Side-chain chemistry at a nanobody interface with an AMIN domain-containing protein

The site considered here, on an AMIN domain-containing protein from Nocardioides, posed a problem of mixed chemistry. Nonpolar side chains, which favor burial, lay among charged groups and backbone edges, which need water or a polar partner. A binder had to cover the former without stranding the latter. All binding effects and structures described here were predicted by computation, and none was measured.

The target sequence was: MTMLQAATEDRIAIHTVKNPAAGQLVEIGAGNRLDVKFTHGLTSSWEVVTRPVNLVPLAVGRASFSFLAFRTDVPVQELVLRRSSGETRTLRVVTQP

The starting nanobody (VHH) was: DVQLVESGGGSVQAGGSLRLSCAASGRTFGIIVLAWFRQAPGKEREFVVAITLSSGTLSYADSVKGRFTISVDNAKDTVYLQMNSLKPEDTAVYYCAAFKYLGSPDDQVLYWGLGTQVTVSS

In silico complex, binder last:
């Protein structure tokens, strides 16, 4: 019974990273959602500069970003975000099976 | 809640083309992403391509970029995978997948189809 339900659908866990440090390593299971949020600056906005193909975008806000993370052959992928001031943040994303 | 049924698989020689279809039925409102995956014998299921419906953003695995094209016919609730310049390493069971919200902001699901076999011979 449980196996039949698992064969047709997967529930998705959400991994949230707030105000990531430069070069922060992020580990996430394949098929789960990665949320990246920035909570500082009343008028600051962020944009995605480099998006790994295995991070499929769901939603894009002024300072928040959601992706589905899927397995890839490349062990570490770089997600690069840039603040309206020009400041960048690089996240090193590892998608695990 | 959502059923996905793939079709269009088969056998083809290297360099050939195939077009896969995935018919979605059931409660299809709220689907955000449609995607194709594949699984070769003895390997884990791997991402092939996805489309984010709200923005039209496409995400292609490097191994298929330029050869495979995803498209959607909203009137028929059908997603397609056009596969050109097929190689033996493309041999796999291909799965359709749909990402959907289940009502609450934290309640999300990834639905999987049953799969269709693609065999590319050299």
């Amino acid at each position: 019974m449980t196996m039949l339900q698992a064969a047709t659908e997967d529930r998705i866990a959400i991994h949230t990273v707030k105000n990531p440090a430069a070069g922060q390593l992020v580990e996430i299971g394949a098929g789960n959602r990665l949320d990246v949020k920035f909570t500082h600056g009343l008028t600051s906005s962020w944009e995605v500069v480099t998006r790994p193909v295995n991070l499929v975008p769901l939603a894009v806000g002024r300072a928040s970003f959601s992706f589905l993370a899927f397995r890839t052959d490349v062990p570490v992928q770089e997600l690069v975000l840039r603040r309206s001031s020009g400041e960048t943040r690089t996240l090193r994303v590892v998608t695990q099976p | 809640d959502v059923q996905l049924v793939e079709s269009g698989g088969g056998s083809v020689q290297a360099g050939g083309s195939l077009r896969l279809s995935c018919a979605a039925s059931g409660r299809t409102f709220g689907i955000i992403v449609l995607a194709w995956f594949r699984q070769a014998p003895g390997k884990e299921r791997e991402f092939v391509v996805a489309i984010t419906l709200s923005s039209g953003t496409l995400s292609y695995a490097d191994s298929v970029k330029g050869r495979f094209t995803i498209s959607v016919d909203n009137a028929k609730d059908t997603v397609y995978l056009q596969m050109n310049s097929l190689k033996p390493e493309d041999t796999a069971v291909y799965y359709c997948a749909a990402f959907k919200y289940l009502g609450s902001p934290d309640d999300q699901v990834l639905y999987w189809g049953l799969g269709t076999q693609v065999t590319v011979s050299s």

Residues are numbered sequentially along each chain, not by an antibody scheme. In the starting model, the binder's CDR3 loop and adjoining framework paired backbone to backbone with target Thr8, Asp10 and Ile12. CDR2 met target Arg51, Val56 and Pro57, while side chains from CDR1, CDR3 and the framework covered target Leu58, Leu68 and Phe70. Each design added substitutions to the running best, initially the starting nanobody, and was compared with it.

The first design changed Thr52 to Met in CDR2 and Phe99 to Lys in CDR3, and it underperformed severely in silico. Thr52 had hydrogen-bonded to the backbone of target Pro57, and Phe99 had rested against target Ile12, Leu58 and Leu68. No reliable complex emerged. Methionine lacks the hydroxyl and lysine would bring charge into a nonpolar patch, so either could have been responsible.

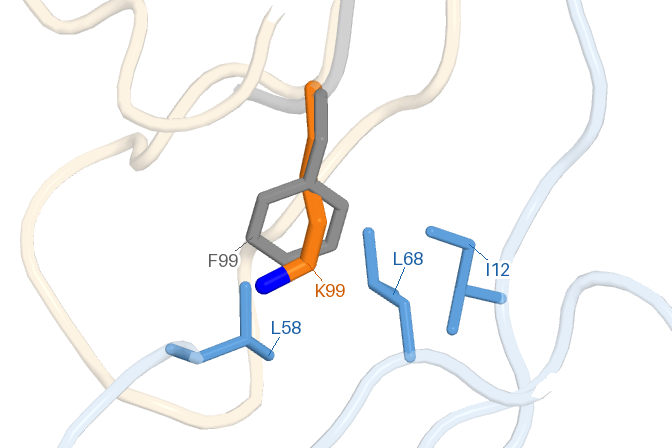
Phe99 to Lys, overlaid on the earlier pose near target Ile12, Leu58 and Leu68, with the old side chain gray, the new one orange and target residues blue. These views use one predicted model apiece and draw its polar contacts as dashes; a bond that most other predictions lack is treated as absent in the text.

Changing Ile32 to Thr in CDR1, Ser59 to Arg in CDR2 and Leu110 to Phe in CDR3 was predicted to be very harmful. Ile32 had only grazed target Leu58, but Ser59 had hydrogen-bonded to target Arg51, and Leu110 had lain against target Ile12. The binding mode became uncertain, perhaps because the new arginine would face another positive charge.

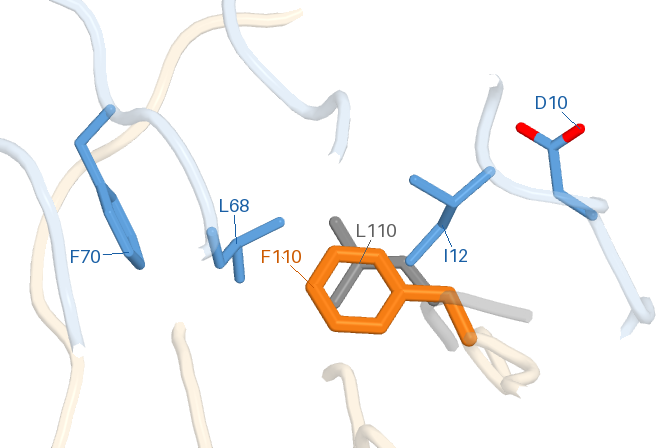
Leu110 to Phe, with target Asp10, Ile12, Leu68 and Phe70.

With Thr52 to Asn and Ser54 to His, both in CDR2, the nanobody underperformed in silico. Asn52 preserved the hydrogen bond to target Pro57, whereas His54 gave up serine's marginal contact with target Leu58. Binder Val33 also left target Leu68, suggesting a small shift in how the binder sat.

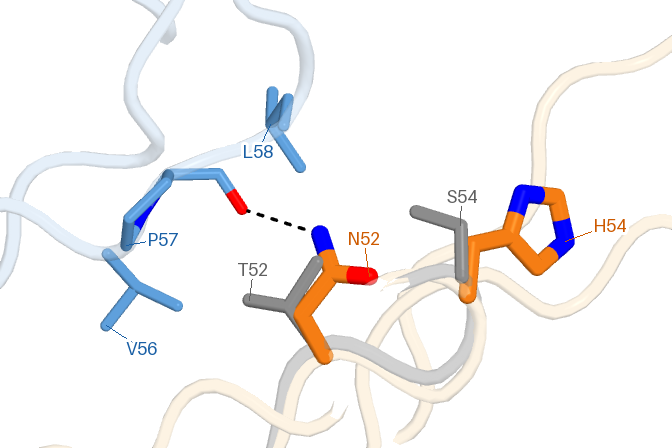
Thr52 to Asn and Ser54 to His, beside target Val56, Pro57 and Leu58.

Pairing Thr52 to Asn with Tyr111 to Met in CDR3 was predicted to be harmful. The bond to target Pro57 survived, and methionine lay against target Glu9 as tyrosine had. Nearby, however, binder Gln108, Val109 and Trp112 lost their packing on target Arg33, Glu9 and Thr8, respectively. The cost may have come from this looser fit.

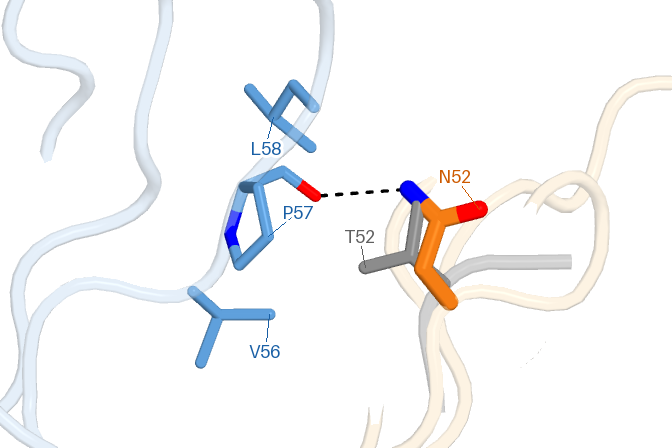
Thr52 to Asn, near target Val56, Pro57 and Leu58.

The next design combined Ser59 to Lys with the CDR3 substitutions Tyr101 to Leu and Tyr111 to Asn, and it underperformed by a wide margin in silico. It could not be placed dependably on the target. Lysine would set a positive charge beside target Arg51, but the design also removed the rings that had brushed target Arg33 and covered target Glu9, leaving the cause unresolved.

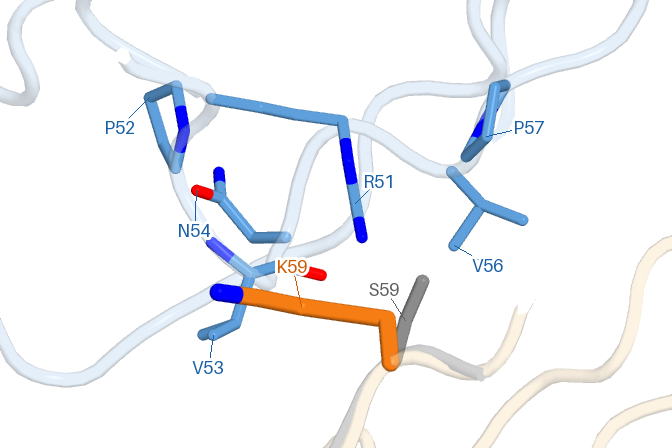
Ser59 to Lys, superimposed on the earlier pose near target Arg51, Val53 and Pro57.

Ser59 to Asn together with Tyr111 to Arg was predicted to be strongly harmful. Asparagine could in principle have accepted a hydrogen bond from target Arg51, and arginine could have paired with target Glu9, yet no credible arrangement was found. Complementary chemistry on paper was not enough.

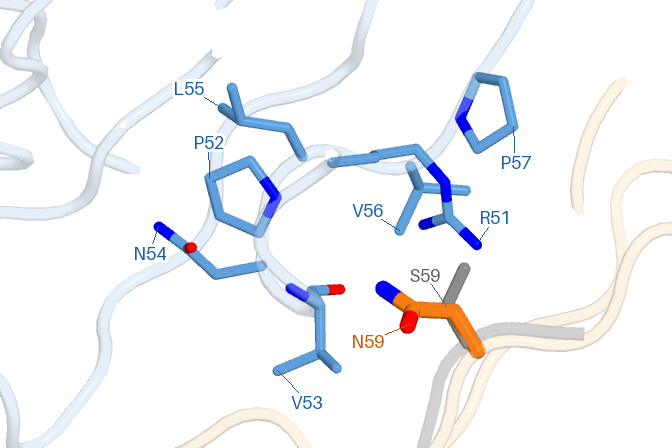
Ser59 to Asn, overlaid on the earlier pose beside target Arg51, Val53 and Val56.

A set of CDR3 substitutions, Phe99 to Ile, Asp106 to Glu and Leu110 to Ile, underperformed in silico. Glu106 stayed against target Ile14, and Ile110 kept its packing and backbone bond. The smaller Ile99 reached target Ile12 and Leu68 but no longer Leu58. Binder Tyr111 gained a hydrogen bond to target Glu9, and Val109 met target Asp10, but packing was lost on target Thr8 and Ile14 and between binder Val33 and target Leu68. Thinner nonpolar coverage probably outweighed the gains.

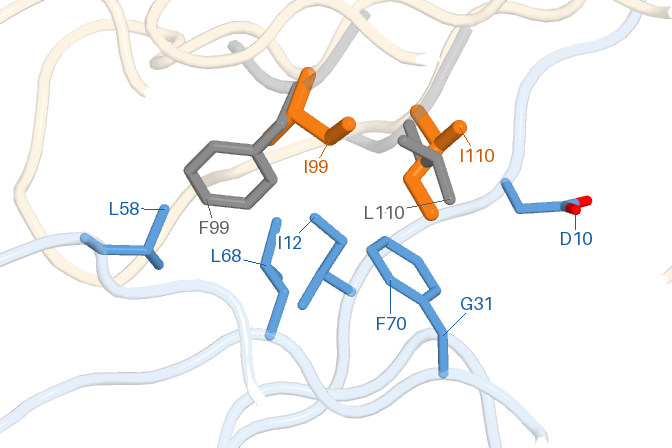
Leu110 to Ile and Phe99 to Ile, among target Ile12, Leu58, Leu68 and Phe70.

Combining Ser59 to Asn with Phe99 to Gly was predicted to do great harm. The model did not settle on a binding mode. Glycine would leave a void where the ring had joined target Ile12, Leu58 and Leu68, although the altered partner for target Arg51 could also have contributed.

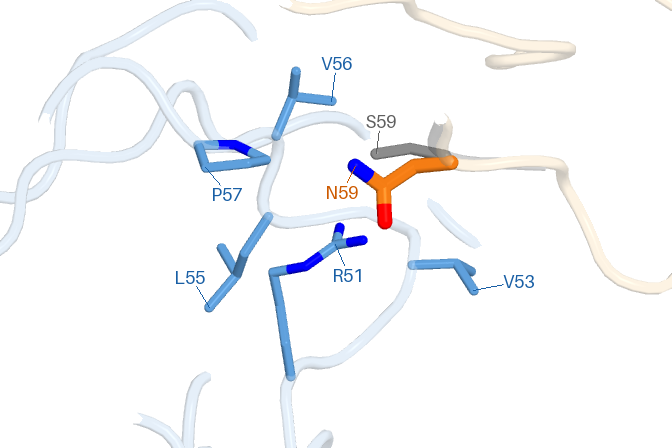
Ser59 to Asn, placed on the earlier pose with target Arg51, Val56 and Pro57.

The design carrying Ser59 to Asp, with Leu102 to Val and Tyr111 to Leu in CDR3, underperformed heavily in silico. Asp59 did form a salt bridge with target Arg51, but the backbone of neighboring binder Leu58 lost its hydrogen bond to that arginine. Leu111 remained on target Glu9, Val102 lost a faint contact with target Arg11, and binder Gln108 left target Ile14. The new charge pair apparently could not compensate for the other changes.

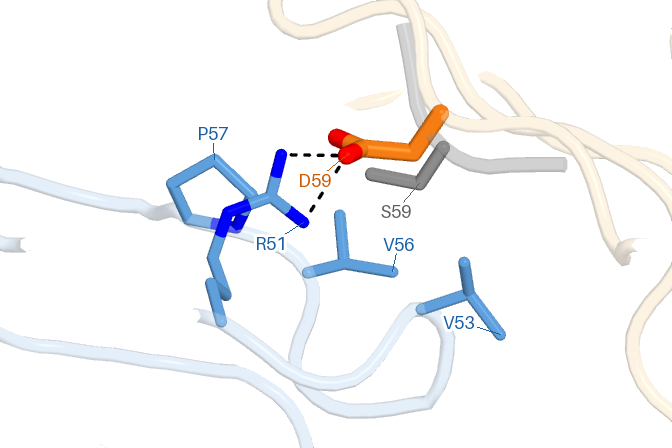
Ser59 to Asp, with target Arg51, Val53, Val56 and Pro57.

Thr52 to Phe and Thr57 to Met in CDR2, made with Tyr111 to His, were predicted to be very harmful. Both threonines had contacted target Pro57, and the tyrosine had lain on target Glu9. No trustworthy structure resulted. Phenylalanine cannot replace the hydroxyl's bond, and the added bulk may have crowded the proline.

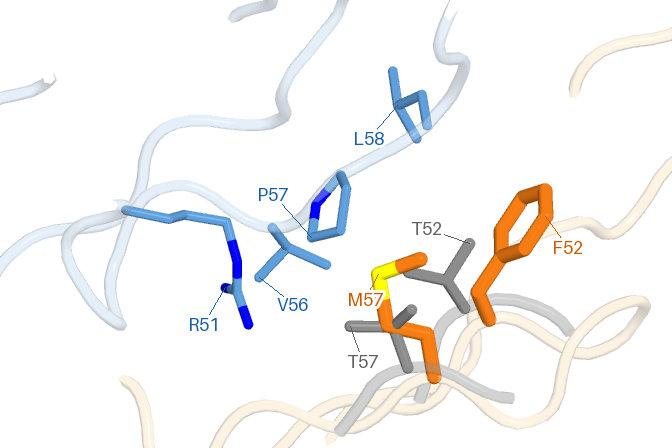
Thr57 to Met and Thr52 to Phe, overlaid on the earlier pose near target Arg51, Val56, Pro57 and Leu58.

When Val33 to Ser in CDR1 accompanied Tyr101 to Leu, the design underperformed greatly in silico. Its placement on the target was uncertain. Val33 had nestled against target Val56 and Leu68, while Tyr101 was peripheral, so putting a small polar group on that nonpolar surface seemed the likelier cause.

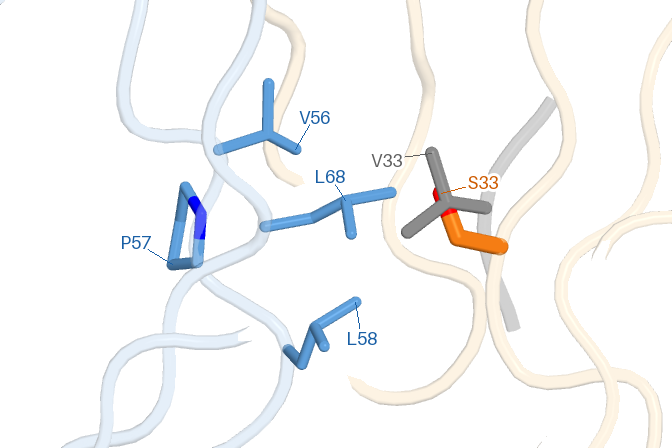
Val33 to Ser, near target Val56, Leu58 and Leu68.

Severe harm was predicted for Phe99 to Leu with Tyr111 to Pro. No well-defined complex remained to inspect. Leucine would offer less surface to target Ile12, Leu58 and Leu68, and proline could distort the binder strand between Leu110 and Trp112, both of which had bonded to the target backbone.

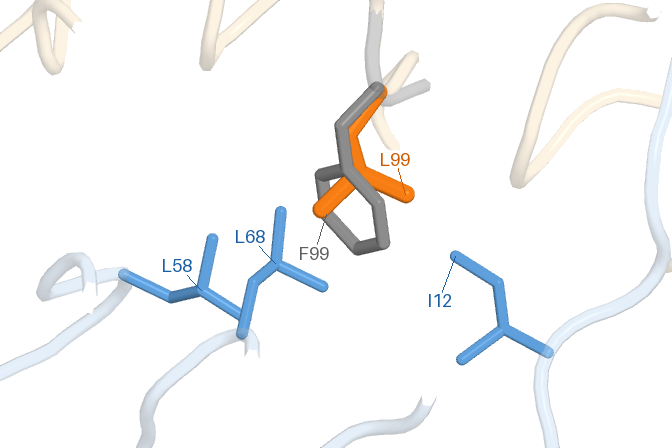
Phe99 to Leu, superimposed on the earlier pose with target Ile12, Leu58 and Leu68.

Thr52 to Asn, joined in CDR3 by Tyr101 to His and Asp107 to Asn, underperformed by a large margin in silico. Asn52 again bonded to target Pro57, but His101 made no lasting contact, and the neutral Asn107 lost aspartate's salt bridge to target Arg11. Binder Ile32 gained packing on target Leu58 while Val33 left target Leu68. The missing salt bridge plausibly explained why this design fell further than the other Asn52 designs.

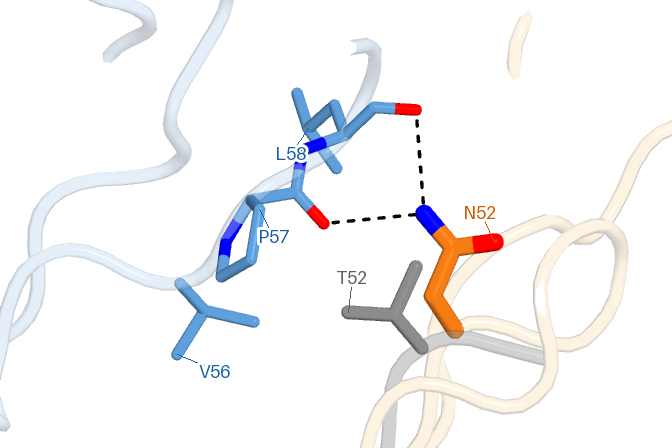
Thr52 to Asn, shown with target Val56, Pro57 and Leu58.

Val33 to Phe, with Pro105 to Ser and Tyr111 to Leu in CDR3, was predicted to be harmful. The larger Phe33 kept target Leu68 and reached Leu58 and Phe70, but abandoned Val56. Ser105 barely met the target, and Leu111 stayed on target Glu9. Although binder Ile32 gained target Leu58, binder Leu58 lost its bond to target Arg51, and Gln108 stopped packing on target Arg33. The ring may have been accommodated by displacing its neighbors.

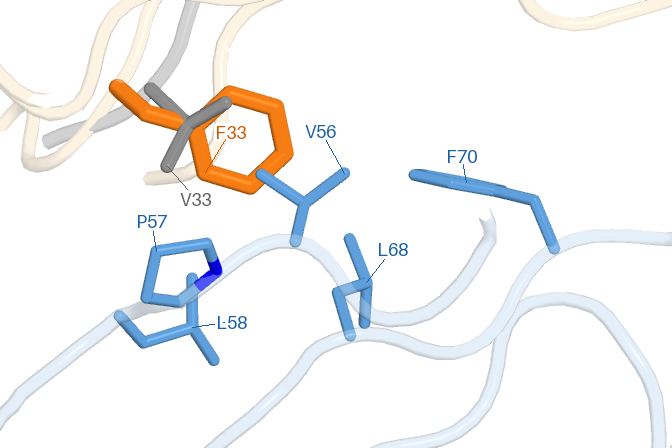
Val33 to Phe, among target Val56, Leu58, Leu68 and Phe70.

The design with Thr57 to Ile in CDR2 and Gln108 to Asn in CDR3 outperformed the running best in silico. Ile57 still lay on target Pro57, now offering a wholly nonpolar, similarly branched side chain to the proline ring. The shorter Asn108 no longer reached target Ile14 but retained the packing and hydrogen bonds with target Ile12 and Arg33. Better nonpolar matching or a less flexible amide might have helped, though neither was tested alone. Both substitutions were carried forward in the new running best.

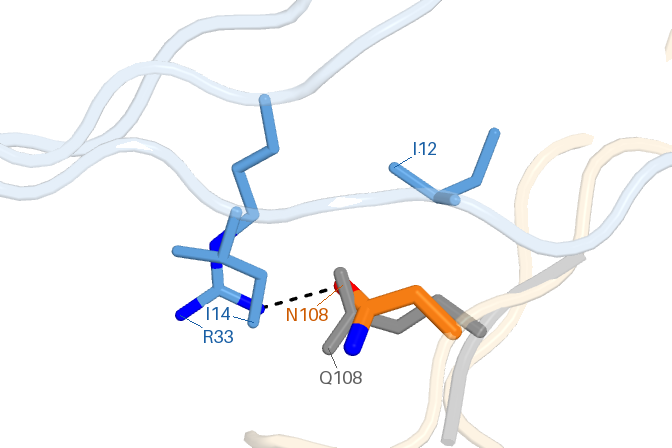
Gln108 to Asn, with target Ile12, Ile14 and Arg33.

Adding Gly30 to Ser in CDR1, with Lys100 to Leu and Gly103 to Tyr in CDR3, was predicted to be helpful. None of these positions held a persistent target contact before or after, so contacts did not explain the gain. Replacing glycines may have restrained the loops. This design became the running best, with all three substitutions retained.

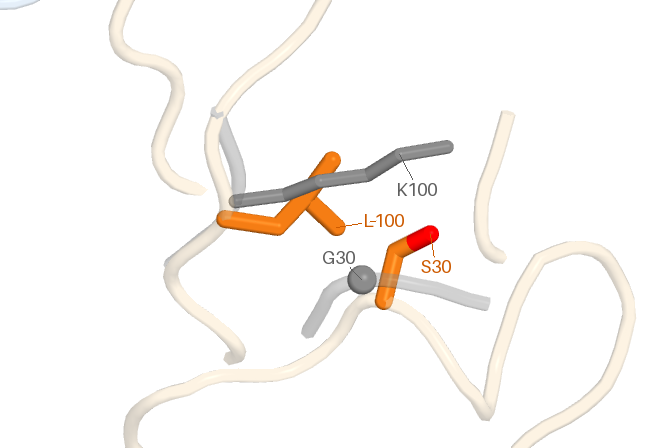
Gly30 to Ser and Lys100 to Leu, with no target residue near enough to be drawn.

On that background, Asn108 to Asp with Leu110 to Phe underperformed in silico. Asp108 turned the hydrogen bond with target Arg33 into a salt bridge, and both positions kept their backbone bonds. Phe110, however, left target Ile12 for Leu68 and Phe70. Either that shift or the cost of stripping water from a carboxylate might have offset the charge pairing.

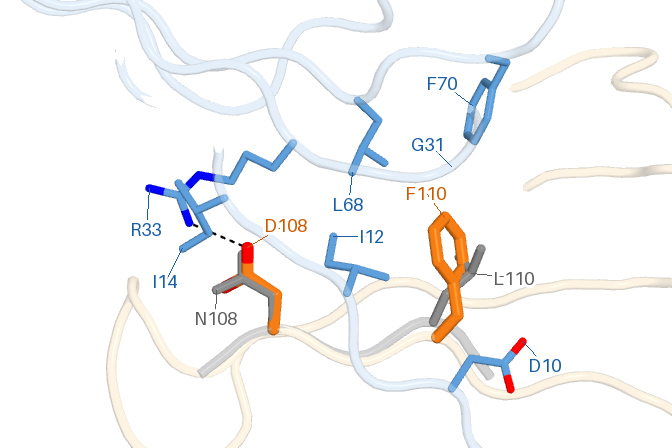
Leu110 to Phe and Asn108 to Asp, near target Ile12, Arg33, Leu68 and Phe70.

Ala50 to Phe in CDR2 together with Asn108 to Tyr was predicted to be highly harmful. Ala50 had sat against target Val56, and Asn108 had fitted beside target Ile12 and Arg33. The complex could not be modelled with confidence, possibly because one or both rings exceeded the space available.

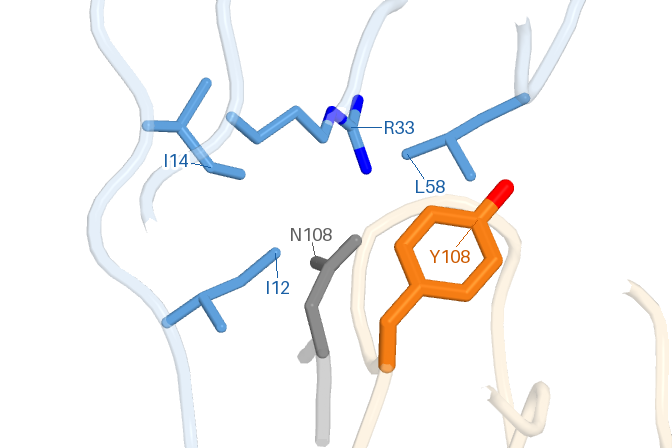
Asn108 to Tyr, with target Ile12, Ile14, Arg33 and Leu58.

The best design overall therefore carried Gly30 to Ser, Thr57 to Ile, Lys100 to Leu, Gly103 to Tyr and Gln108 to Asn. It far outperformed the starting nanobody in silico, and its interface was predicted with confidence.

Its sequence was: DVQLVESGGGSVQAGGSLRLSCAASGRTFSIIVLAWFRQAPGKEREFVVAITLSSGILSYADSVKGRFTISVDNAKDTVYLQMNSLKPEDTAVYYCAAFLYLYSPDDNVLYWGLGTQVTVSS

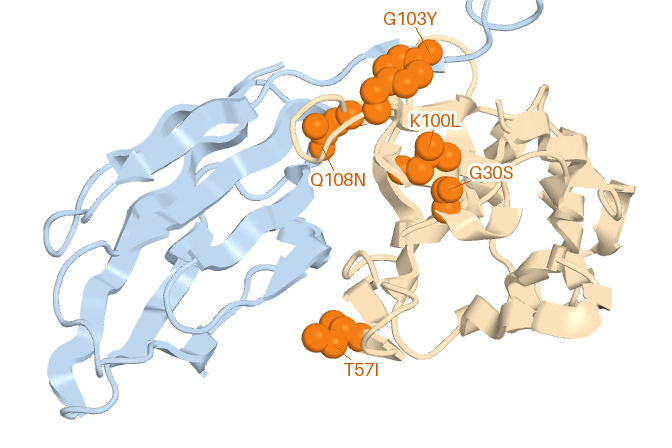
The whole final complex, with the target pale blue, the binder pale orange and side chains differing from the start as orange spheres.

Because substitutions were always made in groups, preferences at single positions remained inferences. The predictions favored a binder whose residues 108, 110 and 112 paired with the backbone of target Ile12, Asp10 and Thr8, with leucine at 110 and tyrosine at 111. They also favored closely fitted nonpolar cover for target Ile12, Val56, Leu58, Leu68 and Phe70, supplied by aromatic Phe99, framework Phe37 and Phe47, and compact Val33 and Ala50. Around target Pro57, the preferred combination was a small hydrogen-bond donor, Thr52, and a nonpolar Ile57. The target's arginines were best met by a small hydroxyl at binder position 59 for Arg51, a carboxylate at 107 for Arg11 and a short neutral amide at 108 for Arg33.

The predictions disfavored designs that shrank or charged binder Phe99, made Val33 polar, neutralized Asp107, replaced Ser59, or put bulky rings at positions 33, 50, 52, 108 or 110. New salt bridges did not rescue designs that lost contacts elsewhere. What the models favored was an intact core, with conservative changes at its margins and further adjustment of loop residues outside the contact surface.